A nanobody against a bacterial tetratricopeptide repeat protein

The target, a bacterial tetratricopeptide repeat (TPR) protein: MVTHSSPILTTGTEKEQGDTHGRVDHGSLGTSLHFLGSCLWSVGKYDEARPWFERAVTEAEQGDTHGRVDHGSLKSSLRTLAVCYRRLGRLDDTMKLEERISRI

The starting nanobody, numbered sequentially along the chain: QVQLQESGGGLVQPGGSLRLSCAASGSISDVLNVGWYRQTPGNQRELVATINSFGFKLYADSLKGRFTISRENAENTVYLQMNSLKPEDTAIYYCKYGLITRGYDFEDYWGQGTQVTVSS

In silico complex, binder last:
């Protein structure tokens, strides 16, 4: 539904019936994973946040139930992951994401 | 440098409301997230609410529905509307701006804090 701050794993839930037909809304899943990473980030657990941000990007790249990618959301997820890599000292990974972000 | 000015704290009775403001000035160019944290004596500073670059809002569970974070980008100001205040909400409230800097480095900037006291 409407994305807003809520307890972990309560955001982005769609009505269960009707329009999925077994398809995954990867954009919504990416958003939920980003929230999980953000919780850890907010308390200073940057290394623990990293895998959640990584998966959030991977899911956002795959788009909604019709394969449509929200490029604004993807760009924001990529920027967050780049910052996370920089904070962790992973400069090569940061640079790869920086280049990718510049093309969106 | 970034300067943060919090305002809106004070003394309020239980059940009352306050609206906190945090105005940012200086080199505000690339905000990753903005938030409010609070601290009581003898305890760690705890998350109250944040809003990220997606516009997503994250709240601590204990606040369920009583507080609302909002952001005015044109003025670089973030607000915290606090309703149904309880004595346990008494704390120093700090705003924080998280900025992306050159090379995707990251800098947190904190306000000086504003006291909120909820007592009868």
């Amino acid at each position: 539904m409407v994305t807003h701050s809520s307890p972990i794993l309560t955001t982005g839930t769609e009505k269960e019936q009707g329009d999925t037909h077994g398809r995954v809304d990867h954009g919504s899943l990416g958003t939920s994973l980003h929230f999980l990473g953000s919780c850890l980030w907010s308390v200073g657990k940057y290394d623990e946040a990293r895998p959640w941000f990584e998966r959030a990007v991977t899911e956002a790249e795959q788009g909604d139930t019709h394969g449509r990618v929200d490029h604004g959301s993807l760009k924001s997820s990529l920027r967050t992951l780049a910052v996370c890599y920089r904070r962790l000292g992973r400069l090569d990974d940061t640079m790869k994401l920086e280049e990718r972000i510049s093309r969106i | 440098q970034v300067q943060l000015q919090e305002s809106g704290g004070g003394l309020v009775q239980p059940g009352g409301s306050l609206r906190l403001s945090c105005a940012a000035s200086g080199s505000i160019s690339d905000v990753l997230n903005v938030g409010w944290y609070r601290q009581t004596p003898g305890n760690q500073r705890e998350l109250v609410a944040t809003i990220n670059s997606f516009g997503f809002k994250l709240y601590a569970d204990s606040l369920k529905g009583r507080f609302t974070i909002s952001r005015e980008n044109a003025e670089n100001t973030v607000y915290l509307q606090m309703n149904s205040l309880k004595p346990e909400d008494t704390a120093i409230y700090y705003c924080k701006y998280g900025l992306i800097t050159r090379g995707y480095d990251f800098e947190d900037y904190w306000g000086q804090g504003t006291q909120v006291t909820v007592s009868s």

All structures here, and all gains, losses and ties in binding, were computed rather than measured.

The first mutant was Y59W, in CDR2, where the tyrosine only brushed the target's S5. With this replacement, predicted binding was comparable to the baseline's. The tryptophan grazed target L9, G12 and F35, and the pose shifted, bringing binder I100 against R79 and taking binder F106 off W41. The larger ring apparently found little to hold, and Y59 stayed.

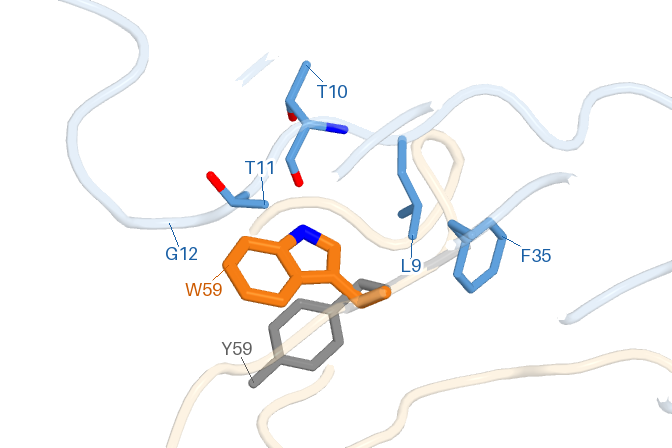
Y59W near target L9, G12 and F35, with the old binder laid onto the new pose, the old side chain gray, the new one orange and target residues blue. Here and below, any dashes link polar atoms that lie close in one sampled model; the text follows the consensus of the predictions, so the two can differ.

G103E added an acid in CDR3, where glycine had made glancing contact with target R86 and T94. The mutant's modelled grip was looser than before, and it was dropped. No reliable pose emerged, so contacts could not explain the loss, though a negative charge may have been unwelcome here.

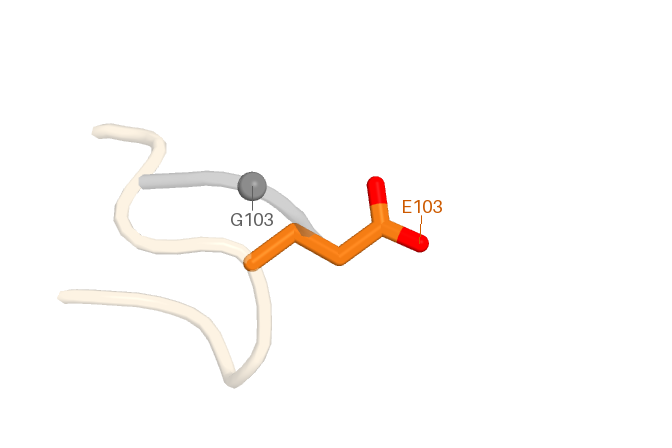
G103E, with no target residue close enough to be drawn.

Y59F removed the hydroxyl from the tyrosine near target S5. Given this change, the model expected essentially unaltered binding. The phenylalanine made no lasting contact, the pose shifted, and binder F106 again left W41. Position 59 seemed to contribute little with any of these rings, and the baseline stood.

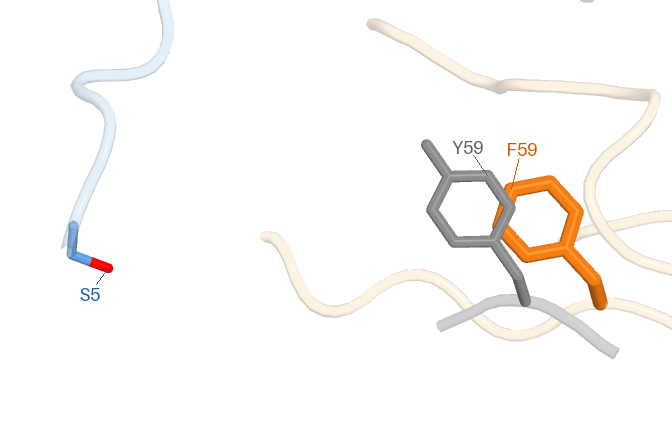
Y59F beside target S5.

D105E lengthened a CDR3 aspartate that lay against target R86 and formed a salt bridge with it. Binding was predicted to be much poorer, and the replacement was discarded. The mutant could not be placed with confidence. Since the charge was unchanged, the trouble probably lay in the shape or reach of the side chain.

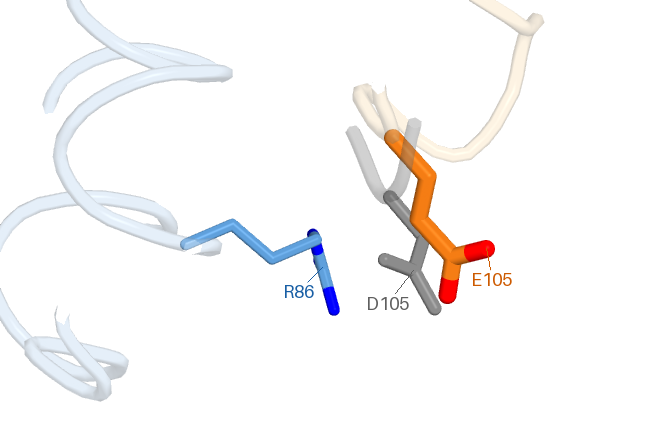
D105E beside target R86.

Y104P replaced a CDR3 tyrosine that rested against the target's R79, A82, V83, E98 and I101. The computed grip was far looser than the baseline's, with no dependable pose. Proline would cover little of that broad patch and would also constrain the loop backbone, either of which could have mattered. Y104 stayed.

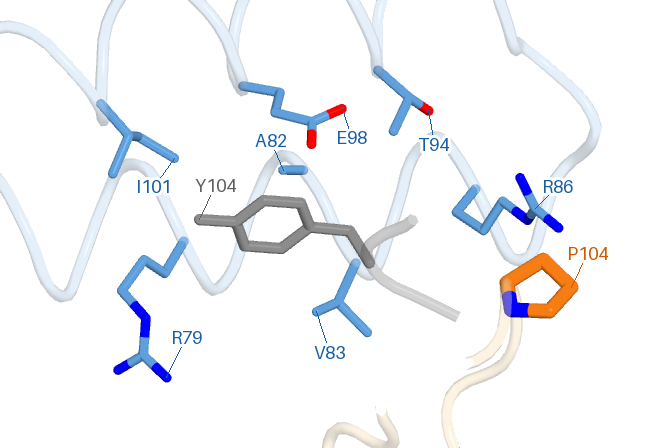
Y104P laid onto the earlier pose, among target R79, A82, V83, R86, E98 and I101.

In CDR2, L58K exchanged a leucine that sat against target C39. The model expected greatly diminished binding and settled on no convincing arrangement. Burying a lysine's charge against a largely nonpolar spot is costly, which was the likely problem. The leucine was kept.

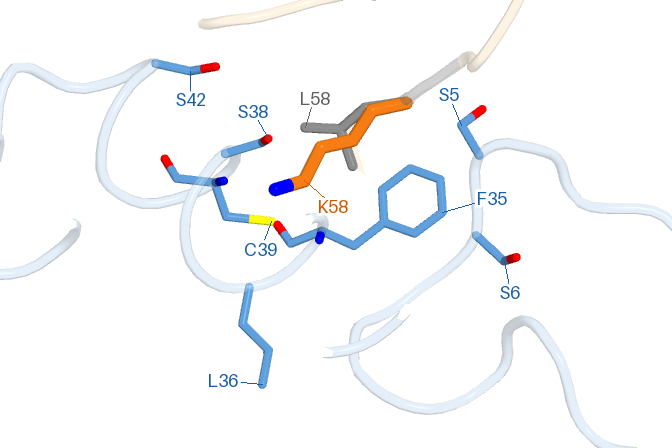
L58K laid onto the earlier pose, near target F35, S38, C39 and S42.

L32S shortened a CDR1 leucine that had only light contact with target T80 and V83. With serine there, binding was likely to be much poorer, and the baseline was retained. The pose became uncertain. Such slight contacts hardly explained so large a loss, but the leucine may also have supported the neighbouring binder loops.

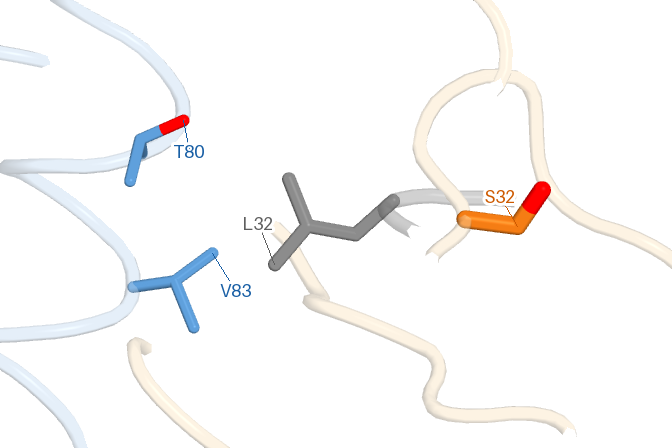
L32S laid onto the earlier pose, beside target T80 and V83.

N52L replaced a CDR2 asparagine that hydrogen-bonded to target H34. This mutant's predicted grip was tighter than before, and it became the baseline. The leucine nestled against target F35 and S38. Binder S53 now met H34 and binder F54 reached T31, while F54 lost S77 and F106 lost W41. Nonpolar packing beside F35 seemed to be worth more than a hydrogen bond, for which water can compete.

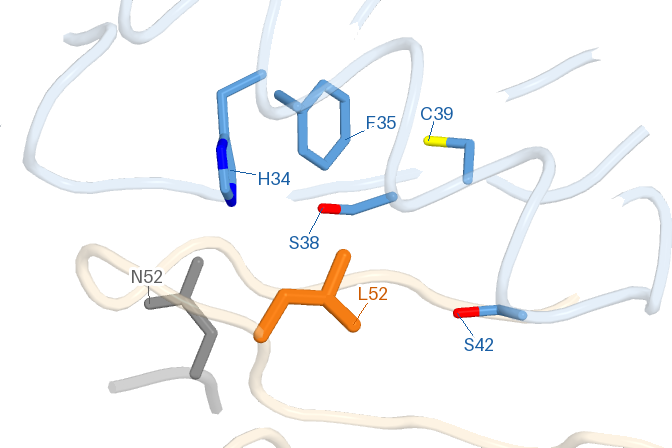
N52L among target H34, F35, S38, C39 and S42.

Next door, S53R enlarged the serine that had just come to rest against target H34. Given arginine, the model expected improved binding, and the replacement was carried forward. R53 kept the H34 contact, extended along target S76 and hydrogen-bonded to T80. Its long stem and polar tip probably let it use helical surface that serine could not reach.

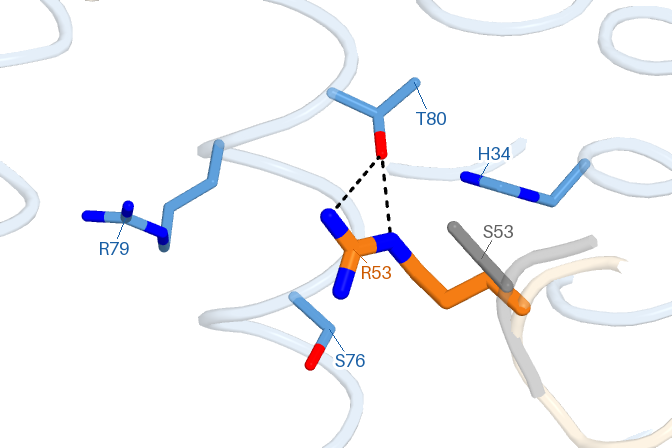
S53R with target H34, S76, R79 and T80.

D105Y put an aromatic ring in place of the aspartate that formed the salt bridge with target R86. Binding was predicted to be better, and this mutant became the baseline. The tyrosine lay against R86 and hydrogen-bonded to it, while binder D30 lost its packing against R79. Aromatic rings pair well with arginine, and together with D105E the result suggested that fit mattered more here than negative charge.

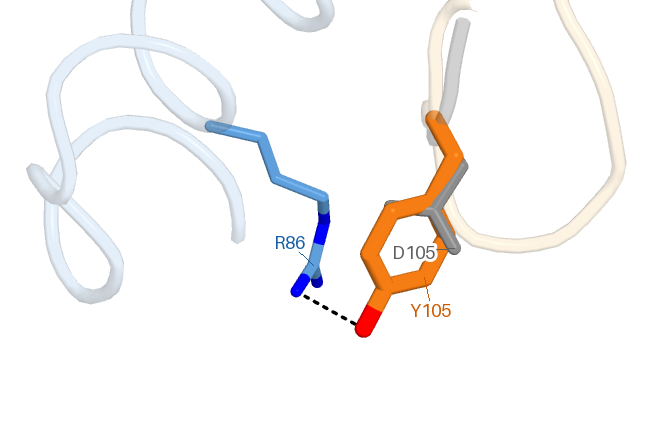
D105Y beside target R86.

F106K replaced a CDR3 phenylalanine that, in this baseline, touched target W41 and V83. The modelled grip was far looser, and the change was not kept. No trustworthy pose was found. A flexible, charged side chain was presumably a poor substitute for a ring against these hydrophobic residues.

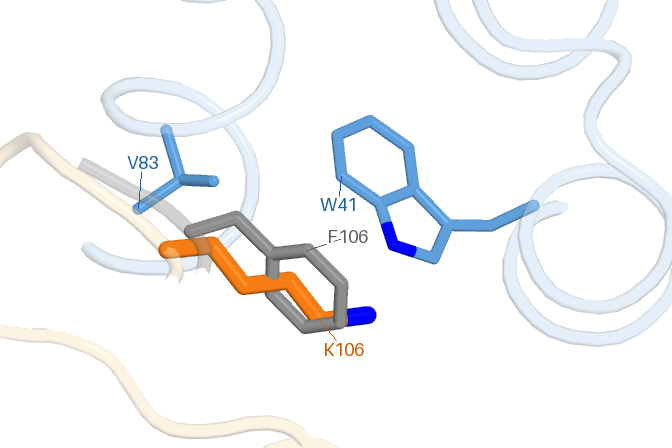
F106K laid onto the earlier pose, beside target W41 and V83.

Y104D put a short acid where tyrosine spanned the target's R79, A82, V83, E98 and I101. The model expected sharply diminished binding, so the baseline stood. In a shifted pose, the aspartate formed a salt bridge with R79, touched A82 and E98, and made a backbone hydrogen bond to R86. But it lost V83 and I101 and sat close to the like charge of E98. The salt bridge apparently could not pay for that repulsion and the lost nonpolar cover.

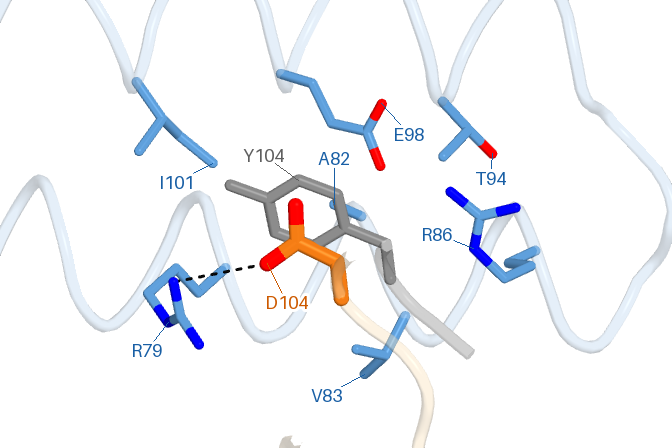
Y104D among target R79, A82, V83, R86, E98 and I101.

I100P replaced a CDR3 isoleucine lying against target R79 and V83. With proline there, binding was likely to be much poorer, and the mutant was set aside. It had no well-defined pose. Loss of the isoleucine's hydrophobic bulk was a plausible cause, perhaps compounded by strain in the loop.

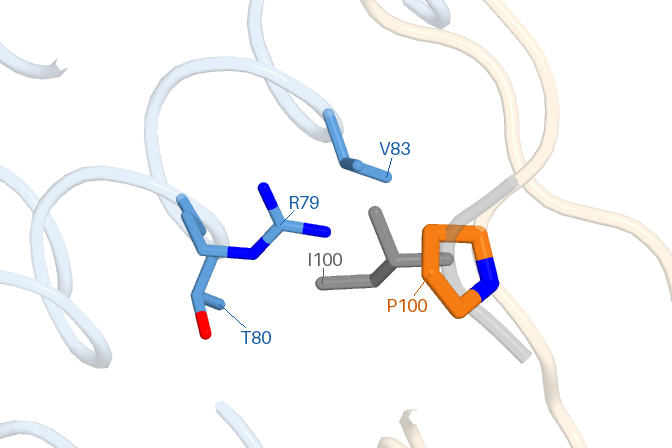
I100P laid onto the earlier pose, near target R79, T80 and V83.

G103K+Y104L changed adjacent CDR3 residues. The glycine had by now made a backbone hydrogen bond to target R86, and the tyrosine still covered R79, A82, V83, E98 and I101. The double mutant's computed grip was tighter than before, and it became the baseline. K103 only skimmed R86 and E98. L104 kept the tyrosine's partners except V83 and made a backbone hydrogen bond to R86, while binder I100 and T101 gained backbone hydrogen bonds to R79. Leucine may have preserved the nonpolar cover while letting the loop settle, and lysine may have suited nearby E98. Neither was tested alone, so the credit could not be divided.

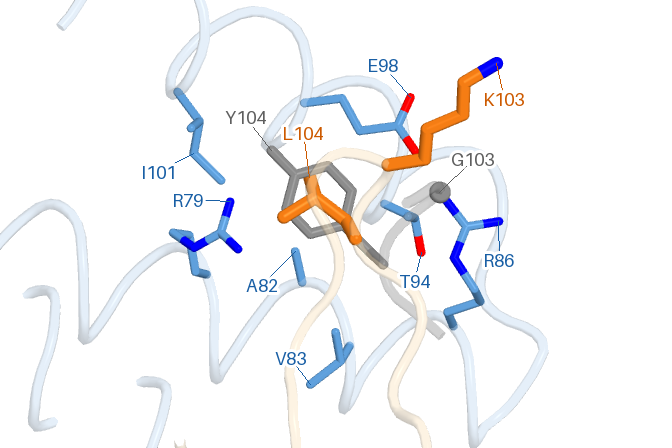
G103K+Y104L among target R79, A82, V83, R86, T94, E98 and I101.

F56Y added a hydroxyl to a CDR2 ring that leaned on target T31 and F35. The model expected about the same binding, and F56 stayed. The tyrosine kept those contacts and added a hydrogen bond to the target's S32. That bond probably did little more than repay the cost of taking the hydroxyl out of water.

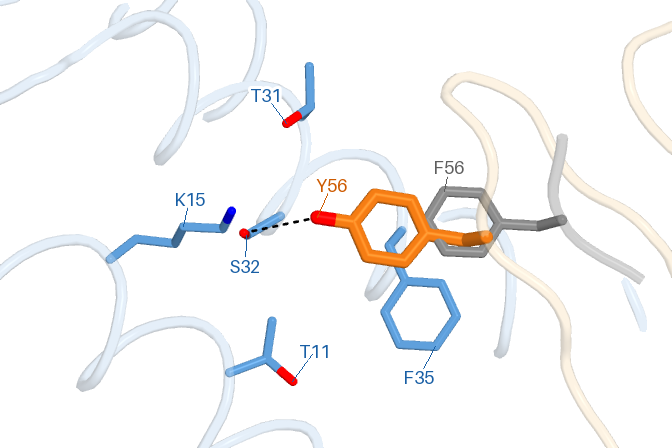
F56Y near target T31, S32 and F35.

F54L replaced a CDR2 ring that contacted target T31, H34, S73 and S76. With leucine, binding was predicted to be much poorer, and the baseline was retained. Only a faint contact with T31 remained. Hydrophobicity alone seemed insufficient here, since the broad, flat ring had bridged helical surfaces that leucine could not span.

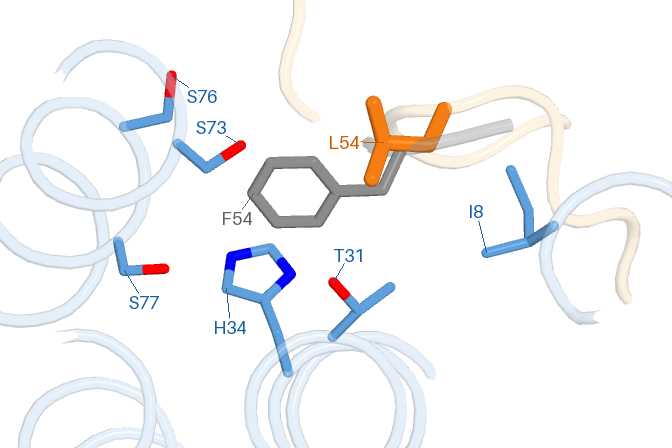
F54L near target T31, H34, S73, S76 and S77.

R53S+I100A shortened side chains in CDR2 and CDR3. R53 had lain along target H34 and S76 and hydrogen-bonded to T80, despite sitting near the like charge of R79. I100 had rested against R79 and V83, with a backbone hydrogen bond to R79. The mutant's predicted grip was far looser, with no credible pose, and it was discarded. Both replacements probably hurt, given the earlier gain from S53R and the packing that alanine would forfeit, but their shares could not be separated.

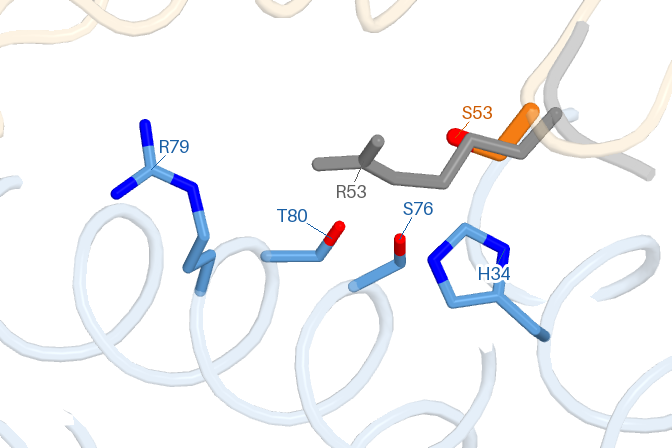
R53S, from R53S+I100A, laid onto the earlier pose near target H34, S76, R79 and T80.

I100D placed an acid where the isoleucine met target R79 and V83. Given this replacement, the model expected greatly diminished binding and gave no secure pose. Aspartate might in principle have paired with R79, but the site appeared to need nonpolar bulk against V83 and the arginine's stem. I100 stayed.

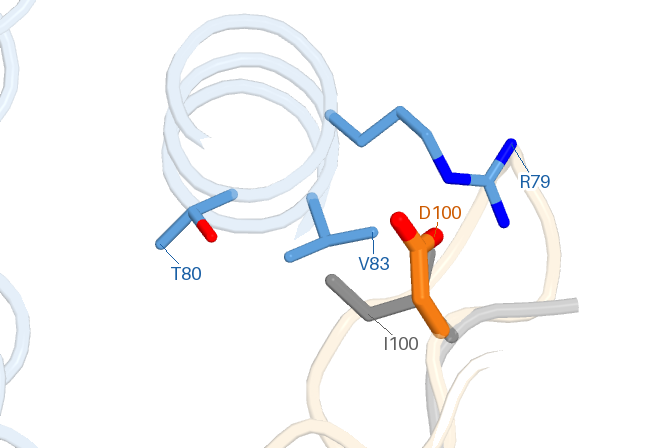
I100D laid onto the earlier pose, near target R79, T80 and V83.

I100G removed that same side chain from target R79 and V83 altogether. Binding was likely to be much poorer, and the isoleucine was kept. Again the pose was unresolved. Glycine could still offer a backbone hydrogen bond, so the loss pointed to the side chain's packing and perhaps its steadying of the loop.

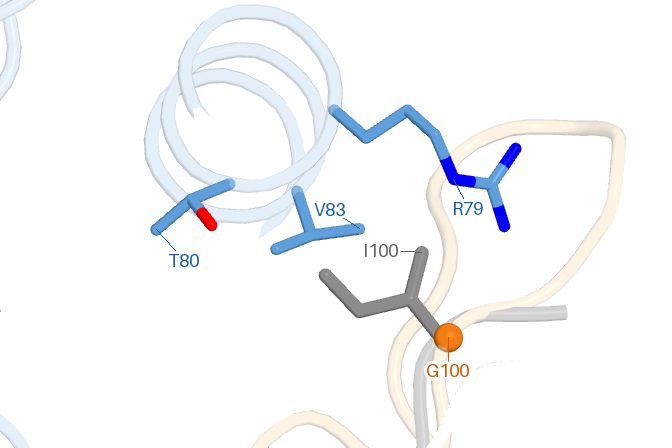
I100G laid onto the earlier pose, near target R79, T80 and V83.

The best design was N52L+S53R+G103K+Y104L+D105Y, with a confidently modelled interface and predicted binding far better than at the start.

Its sequence: QVQLQESGGGLVQPGGSLRLSCAASGSISDVLNVGWYRQTPGNQRELVATILRFGFKLYADSLKGRFTISRENAENTVYLQMNSLKPEDTAIYYCKYGLITRKLYFEDYWGQGTQVTVSS

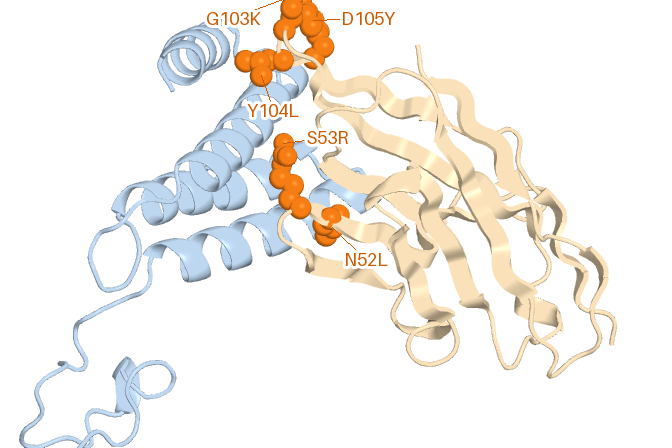
The final complex, with the target pale blue, the binder pale orange and the side chains that differ from the start as orange spheres.

On this helical target, the predictions favored broad nonpolar packing with hydrogen bonds around it. In CDR2, that meant leucine at 52 against target F35 and S38, arginine at 53 reaching T80, phenylalanine at 54 spanning T31, H34, S73 and S76, either phenylalanine or tyrosine at 56 against T31 and F35, and leucine at 58 against C39. Position 59 accepted each aromatic tried. In CDR1, L32 was worth keeping and ended up against target W41 and T80, while D30 formed a salt bridge with R79. Framework residues Y37 and L47, never varied, met the target's S42 backbone and V43.

In CDR3, the predictions favored isoleucine at 100 against target R79 and V83, a sizeable hydrophobic residue at 104 over A82 and I101 (best as leucine alongside K103), tyrosine at 105 against R86, and phenylalanine at 106 against W41 and V83. They disfavored lysine at 58 or 106, proline at 100 or 104, and small or polar side chains at 32 or 100. Although the target displayed R79 and R86, every acid introduced at 100, 103, 104 or 105 lowered predicted binding. Those arginines seemed better met by side-chain packing and hydrogen bonds than by added negative charge.